# Substitutions in a nanobody against a RelE/ParE family toxin

The target is a type II toxin-antitoxin system RelE/ParE family toxin from *Streptomyces*.

Target sequence: MSADWHWDYDPDHEHVAGGIPGHVVAEVERLASQLVDLARTGIDVSDFGNGPRPGGLRRMDAAGGWFYFLVAPRATLIIIVRIVPPFDAL

Starting nanobody, numbered sequentially and not by an antibody scheme: EVQLVESGGGLVQPGRSLTLSCAASGFSVSDMVMGWYRQAPGKQRELVAAIYKEPTNYADSVKGRFTISRDNAKNSIYLQMNSLRPEDTALYYCAARDVKNTIRVYWGQGTQVTVSS

Co-folded model of the target and the binder:
Amino acid sequence: MSADWHWDYDPDHEHVAGGIPGHVVAEVERLASQLVDLARTGIDVSDFGNGPRPGGLRRMDAAGGWFYFLVAPRATLIIIVRIVPPFDAL
Amino acid sequence: EVQLVESGGGLVQPGRSLTLSCAASGFSVSDMVMGWYRQAPGKQRELVAAIYKEPTNYADSVKGRFTISRDNAKNSIYLQMNSLRPEDTALYYCAARDVKNTIRVYWGQGTQVTVSS
């Protein structure tokens, strides 16, 4: 049950992380893994990060930019939907 | 400046109880995921108990024996450890995880618990 938690990109890696500098992607993936680890311990991660509504899109800072994610508890899934790198990293 | 100071460790006989305390400064304990971790010699550090708003999880090996709690007025968390066993011998750490802006973990120095006849 709690050990079923995973993260993934939506729609896929190429659409979300393609063209993003490698060090930014690496930090986003590290943070996603930490979210999964916390969820696997049974912590309700649905309100982690910042967002205008409970259960909606969340964001966290990463590598001078930020990323957007969703928490889907019924699917035991954390979904990375967008990475915004710092402007000077492009 | 974030600081975590553990206390309450010691040498106790099997079957006895201890209460560990962790006093926090530089942040409110209600704003972070707080937890107790332990590391026995030769083993990896493991999560013992966590609290975020309410107690959220316990390691299987401590369920029914250990209780995590939070006192917001004293800005502290506690671990009540009952029915202690030699296998509970470890260095116990308090940890705080910022989970709003990013994920960062702050650690205390640890307090030793030794359960021996």
């Amino acid at each position: 049950m709690s050990a079923d938690w995973h993260w993934d990109y939506d729609p896929d890696h190429e659409h979300v992380a393609g063209g993003i500098p490698g060090h930014v992607v690496a930090e986003v993936e590290r943070l996603a893994s930490q979210l999964v680890d916390l969820a696997r311990t049974g912590i309700d991660v649905s309100d982690f990060g910042n967002g205008p509504r409970p259960g909606g899109l969340r964001r966290m800072d990463a590598a001078g930019g930020w990323f957007y994610f969703l928490v889907a508890p019924r699917a035991t899934l954390i979904i990375i939907v967008r990475i915004v790198p710092p402007f000077d990293a492009l | 400046e974030v600081q975590l100071v553990e206390s309450g460790g010691g040498l106790v006989q099997p079957g006895r109880s201890l209460t560990l305390s962790c006093a926090a400064s530089g942040f409110s304990v209600s704003d972070m995921v707080m937890g107790w971790y332990r590391q026995a010699p030769g083993k990896q550090r493991e999560l013992v108990a966590a609290i975020y708003k309410e107690p959220t999880n316990y390691a299987d090996s401590v369920k029914g024996r250990f209780t995590i709690s939070r006192d917001n007025a004293k800005n502290s968390i506690y671990l009540q450890m009952n029915s202690l066993r030699p296998e509970d011998t470890a260095l116990y750490y308090c940890a705080a995880r910022d989970v709003k802006n990013t994920i960062r973990v702050y650690w205390g120095q640890g307090t030793q618990v030794t359960v021996s006849s």

Every structure and every effect reported here is a computed prediction, not a measurement.

## A50I/N57L/I103R

In the nanobody's CDR2, Ala50 grazes target Ile43, while Asn57 rests on target Thr41 and hydrogen bonds to its backbone. In CDR3, Ile103 sits among target Leu31, Gln34, Leu35 and Met60. The triple mutant's affinity is estimated to be lower than that of the starting design, which remains the running best.

No reliable binding pose emerges. Placing a charged arginine in a largely nonpolar patch is a plausible cause, but the CDR2 substitutions may also contribute.

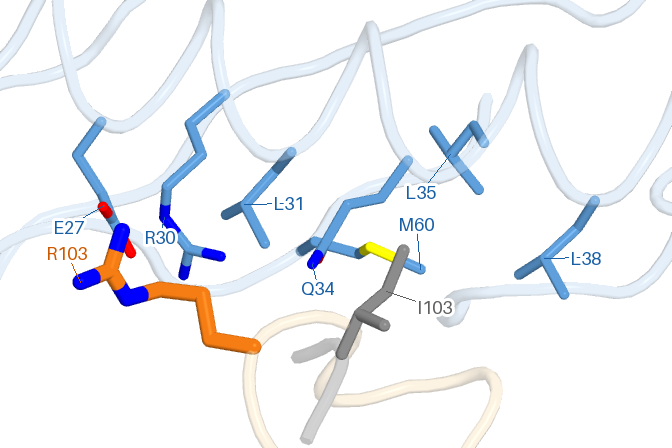
I103R, overlaid on the earlier design's pose, with the old side chain gray, the new one orange, and target Glu27, Arg30, Leu31, Gln34, Leu35, Leu38 and Met60 blue. Throughout, dashed lines are the polar contacts of just the one model drawn; the text follows the consensus of the predictions, so the two can differ.

## K53H

Lys53 in CDR2 forms a salt bridge with target Asp47. Put simply, the nanobody is predicted to hold the target about as tightly with K53H as without it.

His53 hydrogen bonds to the same aspartate, suggesting that a full positive charge is unnecessary here. The running best keeps lysine.

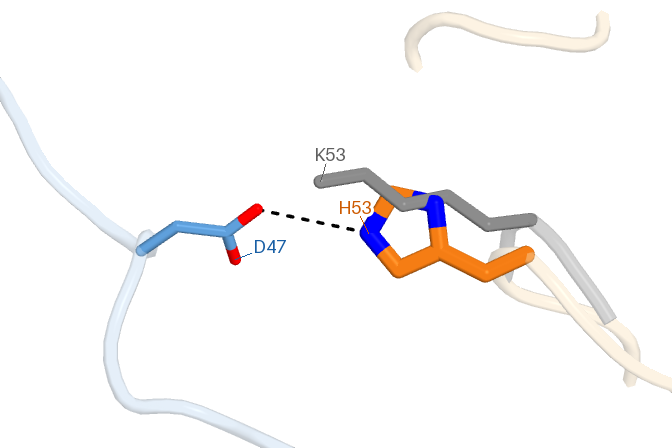
K53H beside target Asp47.

## P55K/I103L

Pro55 in CDR2 has no stable contact with the target, whereas Ile103 in CDR3 touches Leu31, Gln34 and Leu35 on a target helix and Met60 on a strand. In the prediction, P55K/I103L seems to help greatly, and the mutant becomes the running best.

Leu103 exchanges the contact with target Gln34 for one with Phe48, while Lys55 finds no steady partner. Nanobody Lys100 gains a hydrogen bond to the backbone of target Gly49, although nanobody Thr56 and Thr102 lose interactions with target Ile43 and Asp61, respectively. Leucine branches farther from the backbone than isoleucine and may fit the nonpolar patch better, but the two substitutions' effects cannot be separated.

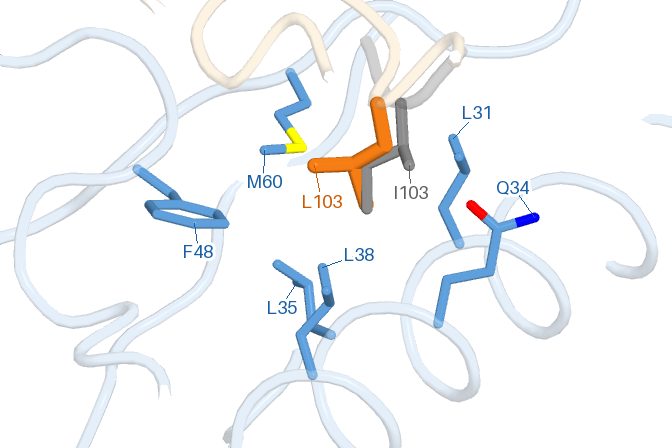
I103L among target Leu31, Gln34, Leu35, Leu38, Phe48 and Met60.

## R97L/V99Y/N101M

In CDR3, Arg97 lies against target Leu38 and Val99 against target Phe48. The backbones of Val99 and Asn101 hydrogen bond to those of target Gly49 and Asp61, respectively. The upshot for this mutant is much weaker predicted binding, and it is set aside.

All these contacts survive, and Leu97 also reaches target Phe48. Elsewhere, nanobody Leu103 gains a backbone hydrogen bond to target Gln34, and nanobody Val33 loses contact with target Ile43. Such modest shifts do not explain so large a loss.

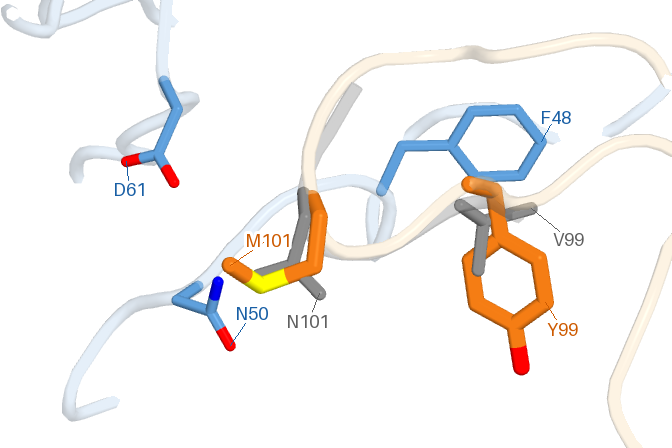
V99Y and N101M with target Phe48, Asn50 and Asp61.

## V105W

Val105 in CDR3 makes no lasting contact with the target. The V105W mutant's affinity is estimated to be far below that of the running best.

Trp105 makes none either, yet nanobody Val33 parts from target Ile43, and nanobody Leu103 from target Phe48. The bulky indole may act indirectly, by altering how CDR3 sits. Valine stays.

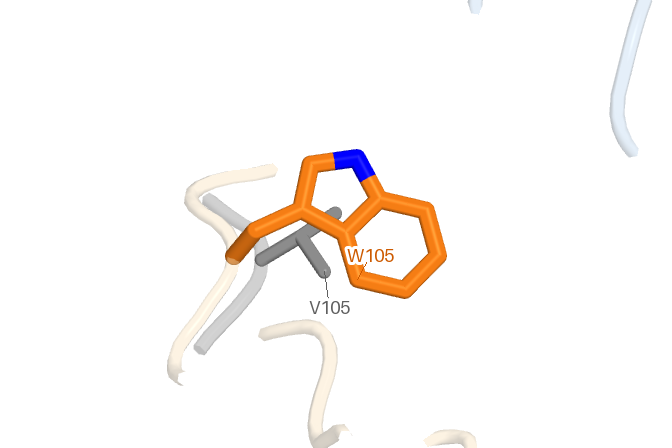
V105W, with no target residue near enough to be drawn.

## T102F

Thr102 in CDR3 only brushes target Leu31 and Asp61. In short, T102F is expected to make the nanobody bind less tightly, and it is not kept.

Phe102 leans on target Asp61. Neighboring Asn101 trades its backbone-to-backbone hydrogen bond with that aspartate for other contacts with it, and nanobody Lys100 loses its bond to the backbone of target Asp47. Accommodating the ring may disturb the loop's hydrogen bonds.

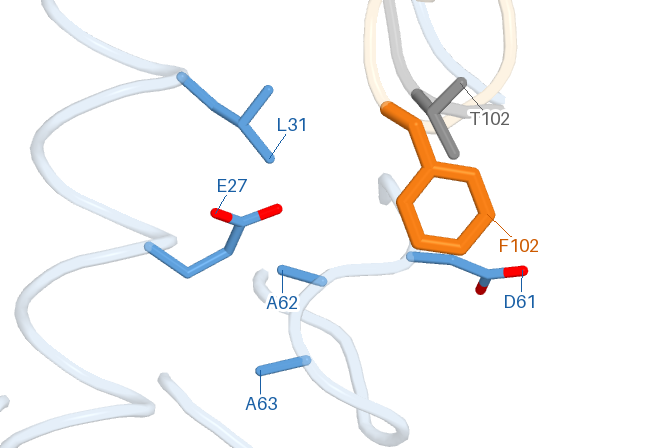
T102F near target Glu27, Leu31, Asp61, Ala62 and Ala63.

## K55L

Lys55, carried forward in CDR2, has no steady partner on the target. K55L seems to hurt predicted binding severely, so lysine remains.

Leu55 lies against target Asp44. A nonpolar group beside a carboxylate could hinder its hydration, and any long-range attraction from lysine would be gone. An added contact need not be a favorable one.

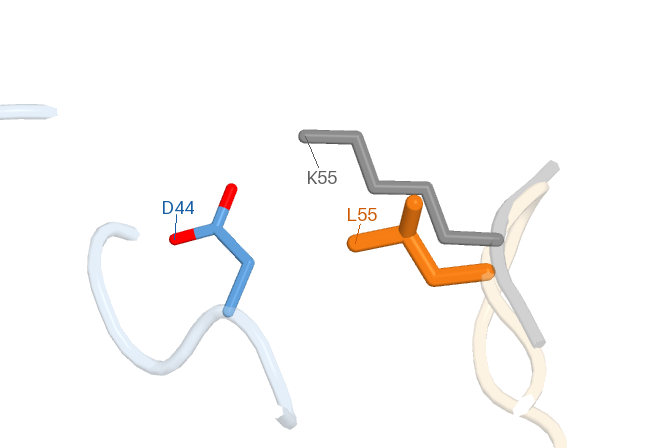
K55L beside target Asp44.

## Y52W/V99F

Tyr52 in CDR2 hydrogen bonds to target Asp47 and packs against both Asp47 and Phe48. Val99 in CDR3 touches the same phenylalanine. The result of enlarging both is far poorer predicted binding, and the running best stands.

The mutant cannot be placed on the target with confidence. Two larger rings may crowd target Phe48, though neither substitution can be blamed individually.

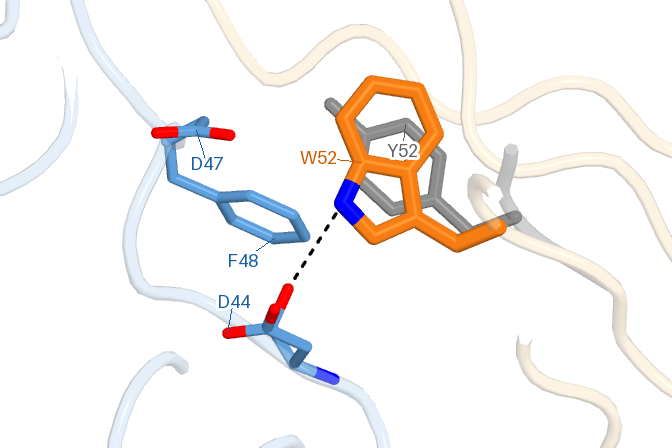
Y52W with target Asp44, Asp47 and Phe48.

## K100Y

The side chain of Lys100 in CDR3 hydrogen bonds to the backbone at target Asp47 and Gly49, but also lies near the positive charge of target Arg58. The K100Y mutant's affinity is estimated to be lower than that of the running best.

Tyr100 retains only the position's backbone hydrogen bond to target Asn50. Lysine's side-chain bonds apparently outweigh any repulsion from the arginine, and lysine stays.

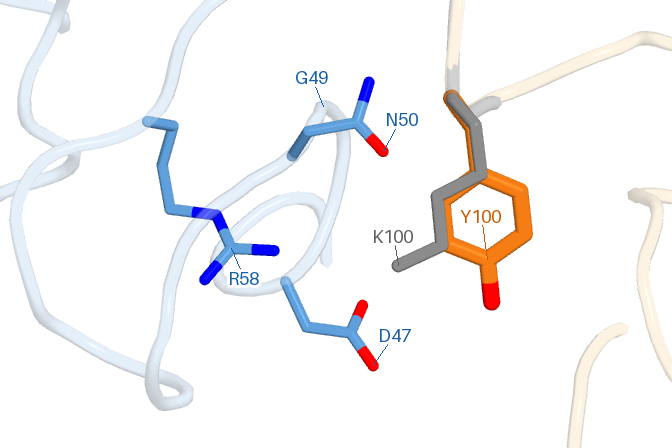
K100Y near target Asp47, Gly49, Asn50 and Arg58.

## K53Y/R97W/V99W

Aromatic residues replace nanobody Lys53, Arg97 and Val99, which contact target Asp47, Leu38 and Phe48, respectively. Put simply, the combination is predicted to loosen binding greatly, and it is dropped.

With no dependable pose, the new contacts are unknown. Two tryptophans close together in CDR3 may be more than the interface can accommodate.

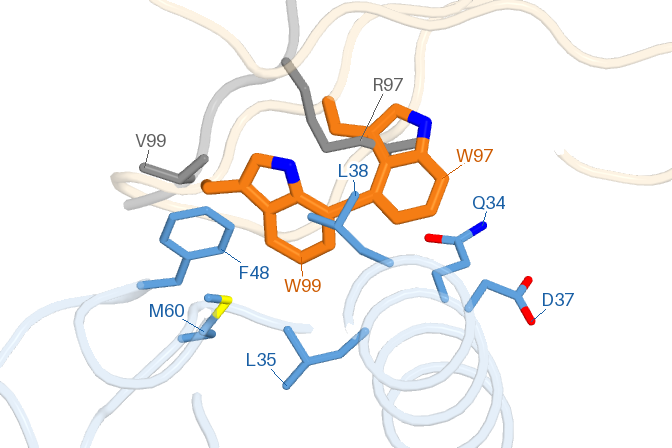
V99W and R97W with target Gln34, Leu35, Asp37, Leu38, Phe48 and Met60.

## K53L/D98G

Lys53 in CDR2 pairs with target Asp47, while Asp98 in CDR3 has no persistent target contact. K53L/D98G seems to do essentially nothing to predicted binding, and the running best is unchanged.

Leu53 only grazes the target aspartate, and Gly98 gains no partner. Together with K53H, this suggests that the salt bridge contributes little, perhaps because pairing the charges barely repays the cost of removing their water.

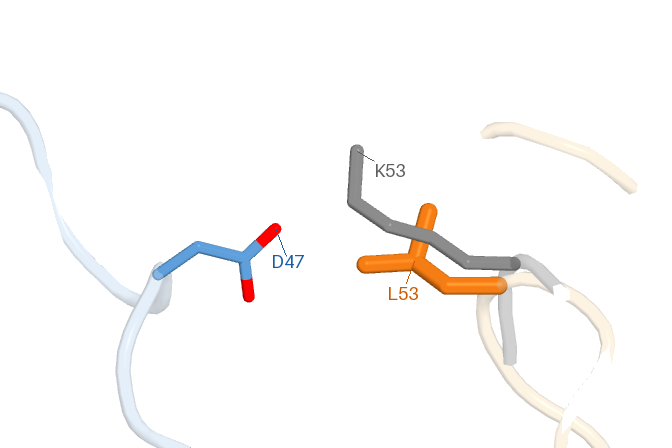
K53L beside target Asp47.

## V99I/K100Q/N101V

Val99, Lys100 and Asn101 form a CDR3 stretch whose backbone hydrogen bonds to target Gly49, Asn50 and Asp61. The verdict on this mutant is that it is predicted to bind much worse, so it is not carried forward.

Those backbone bonds persist, Ile99 still touches target Phe48, and Val101 adds packing against target Asp61. Gln100, however, lacks lysine's side-chain bonds to target Asp47 and Gly49. That loss echoes K100Y and may explain part of the decline.

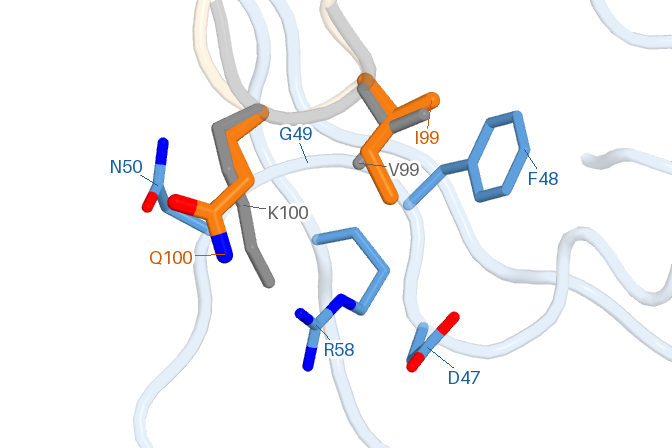
K100Q and V99I with target Asp47, Phe48, Gly49, Asn50 and Arg58.

## Y52K/L103W

Nanobody Tyr52 contacts target Asp47 and Phe48, and nanobody Leu103 nestles among target Leu31, Leu35, Phe48 and Met60. The double mutant's estimated affinity is far lower than that of the running best, and neither substitution is kept.

Lys52 forms a salt bridge with target Asp47 and touches Ile43 and Phe48, while Trp103 extends to target Gln34 and Leu38. However, nanobody Val33 and Arg97 lose their packing on target Ile43 and Leu38, and nanobody Asn57 loses its hydrogen bond to target Thr41. The new side chains may gain local contacts at the expense of the overall fit.

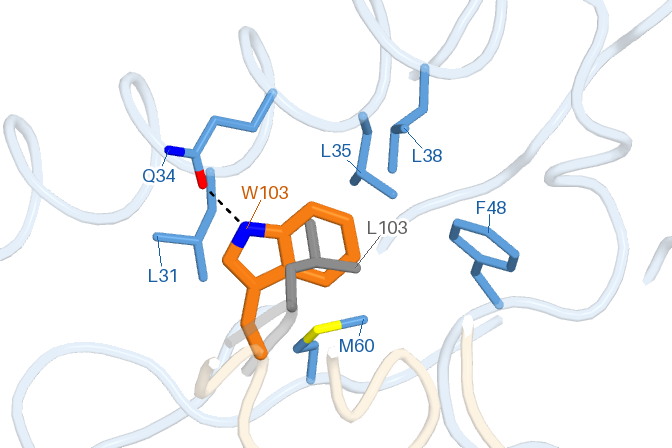
L103W among target Leu31, Gln34, Leu35, Leu38, Phe48 and Met60.

## R97I

Arg97 in CDR3 rests on Leu38 of the target helix and forms no salt bridge with the target. R97I seems to help predicted binding, and it joins P55K/I103L in the running best.

Ile97 keeps the Leu38 contact. Nanobody Leu103 gains a backbone hydrogen bond to target Gln34, and nanobody Asn57 moves its bond from target Thr41 to Gly42 while adding contact with Ile43. A compact nonpolar side chain probably suits this spot better than a long charged one. If so, the earlier R97L mutant may have suffered from its accompanying substitutions or from leucine's different shape.

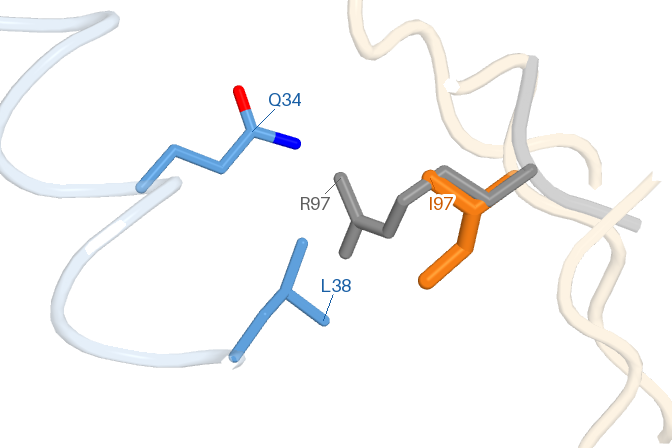
R97I near target Gln34 and Leu38.

## K100Y/N101D

In CDR3 of the running best, the Lys100 side chain hydrogen bonds to the backbone of target Asp47, and Asn101 pairs backbone to backbone with target Asp61. The outcome for K100Y/N101D is much weaker computed binding, and the pair is discarded.

Both positions keep their own backbone bonds, but Tyr100 loses the bond to target Asp47, and nanobody Tyr52 no longer packs against that residue. Asp101 also brings a negative charge close to target Asp61. Repulsion there may compound the penalty seen with K100Y alone.

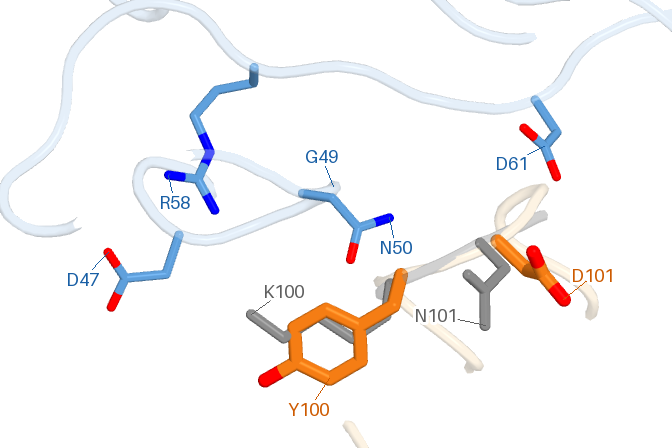
K100Y and N101D with target Asp47, Gly49, Asn50, Arg58 and Asp61.

## Y52W/N57P/T102S

In CDR2, Tyr52 contacts target Asp47 and Phe48, while Asn57 hydrogen bonds to the backbone of target Gly42 and touches Ile43. Thr102 in CDR3 skims target Leu31. In short, these substitutions are predicted to tighten binding, and all three enter the running best.

Trp52 lies against target Ile43 and Phe48, and Pro57 against target Thr41 and Ile43, while Ser102 makes only glancing contacts. Nanobody Val33 and Ala50 give up their contacts with target Ile43. Nonpolar packing on this target loop may more than replace the lost hydrogen bonds, although no single substitution can take the credit. Since Trp52 is tolerated here, the Y52W/V99F result likely reflects Phe99 or the different surroundings.

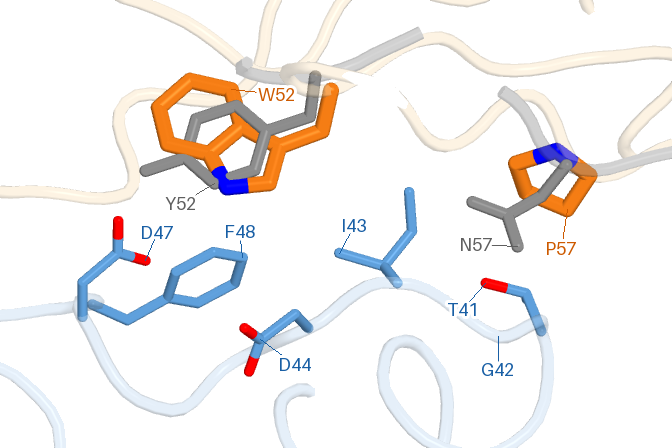
Y52W and N57P with target Thr41, Gly42, Ile43, Asp44, Asp47 and Phe48.

## Y52W/P55K/N57P/R97I/T102S/I103L

The overall best design carries these six substitutions. It is predicted to bind far better than the starting nanobody, and its interface is modelled with confidence.

Final sequence: EVQLVESGGGLVQPGRSLTLSCAASGFSVSDMVMGWYRQAPGKQRELVAAIWKEKTPYADSVKGRFTISRDNAKNSIYLQMNSLRPEDTALYYCAAIDVKNSLRVYWGQGTQVTVSS

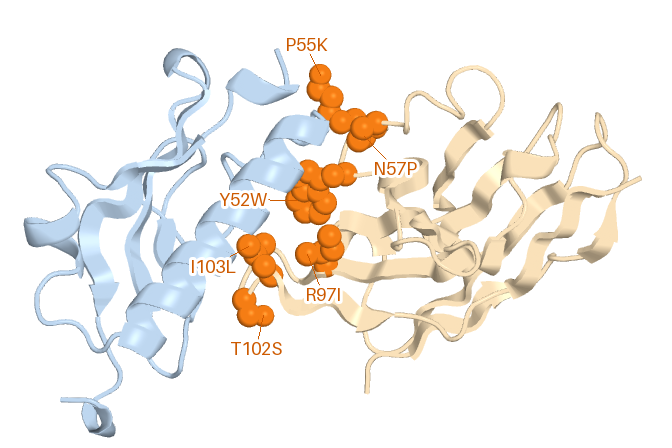
The whole final complex, with the target pale blue, the nanobody pale orange and side chains that differ from the start as orange spheres.

## What the target wants from a binder

The predictions favor moderately sized nonpolar side chains against the target helix. Nanobody Leu103 covers target Leu31, Gln34, Leu35 and nearby Met60. Isoleucine is preferred to arginine at nanobody position 97, although it is not among the final design's steady contacts. On the target's Thr41 to Phe48 stretch, the favored design uses Trp52 and Pro57, supported by Val33, Val99 and framework Leu47.

CDR3 residues 99 to 101 supply backbone hydrogen bonds to target Gly49, Asn50 and Asp61, and every mutant that alters their Val-Lys-Asn sequence ranks lower. Lysine is favored over tyrosine at nanobody position 100 and over leucine at 55, whereas position 53 tolerates losing its salt bridge.

The predictions disfavor large aromatic residues at nanobody positions 102 and 105. On the less direct evidence of combined substitutions, they also disfavor aromatic residues at 99, aspartate at 101, and arginine or tryptophan at 103. Across this site, fit appears to matter more than added bulk or extra contacts.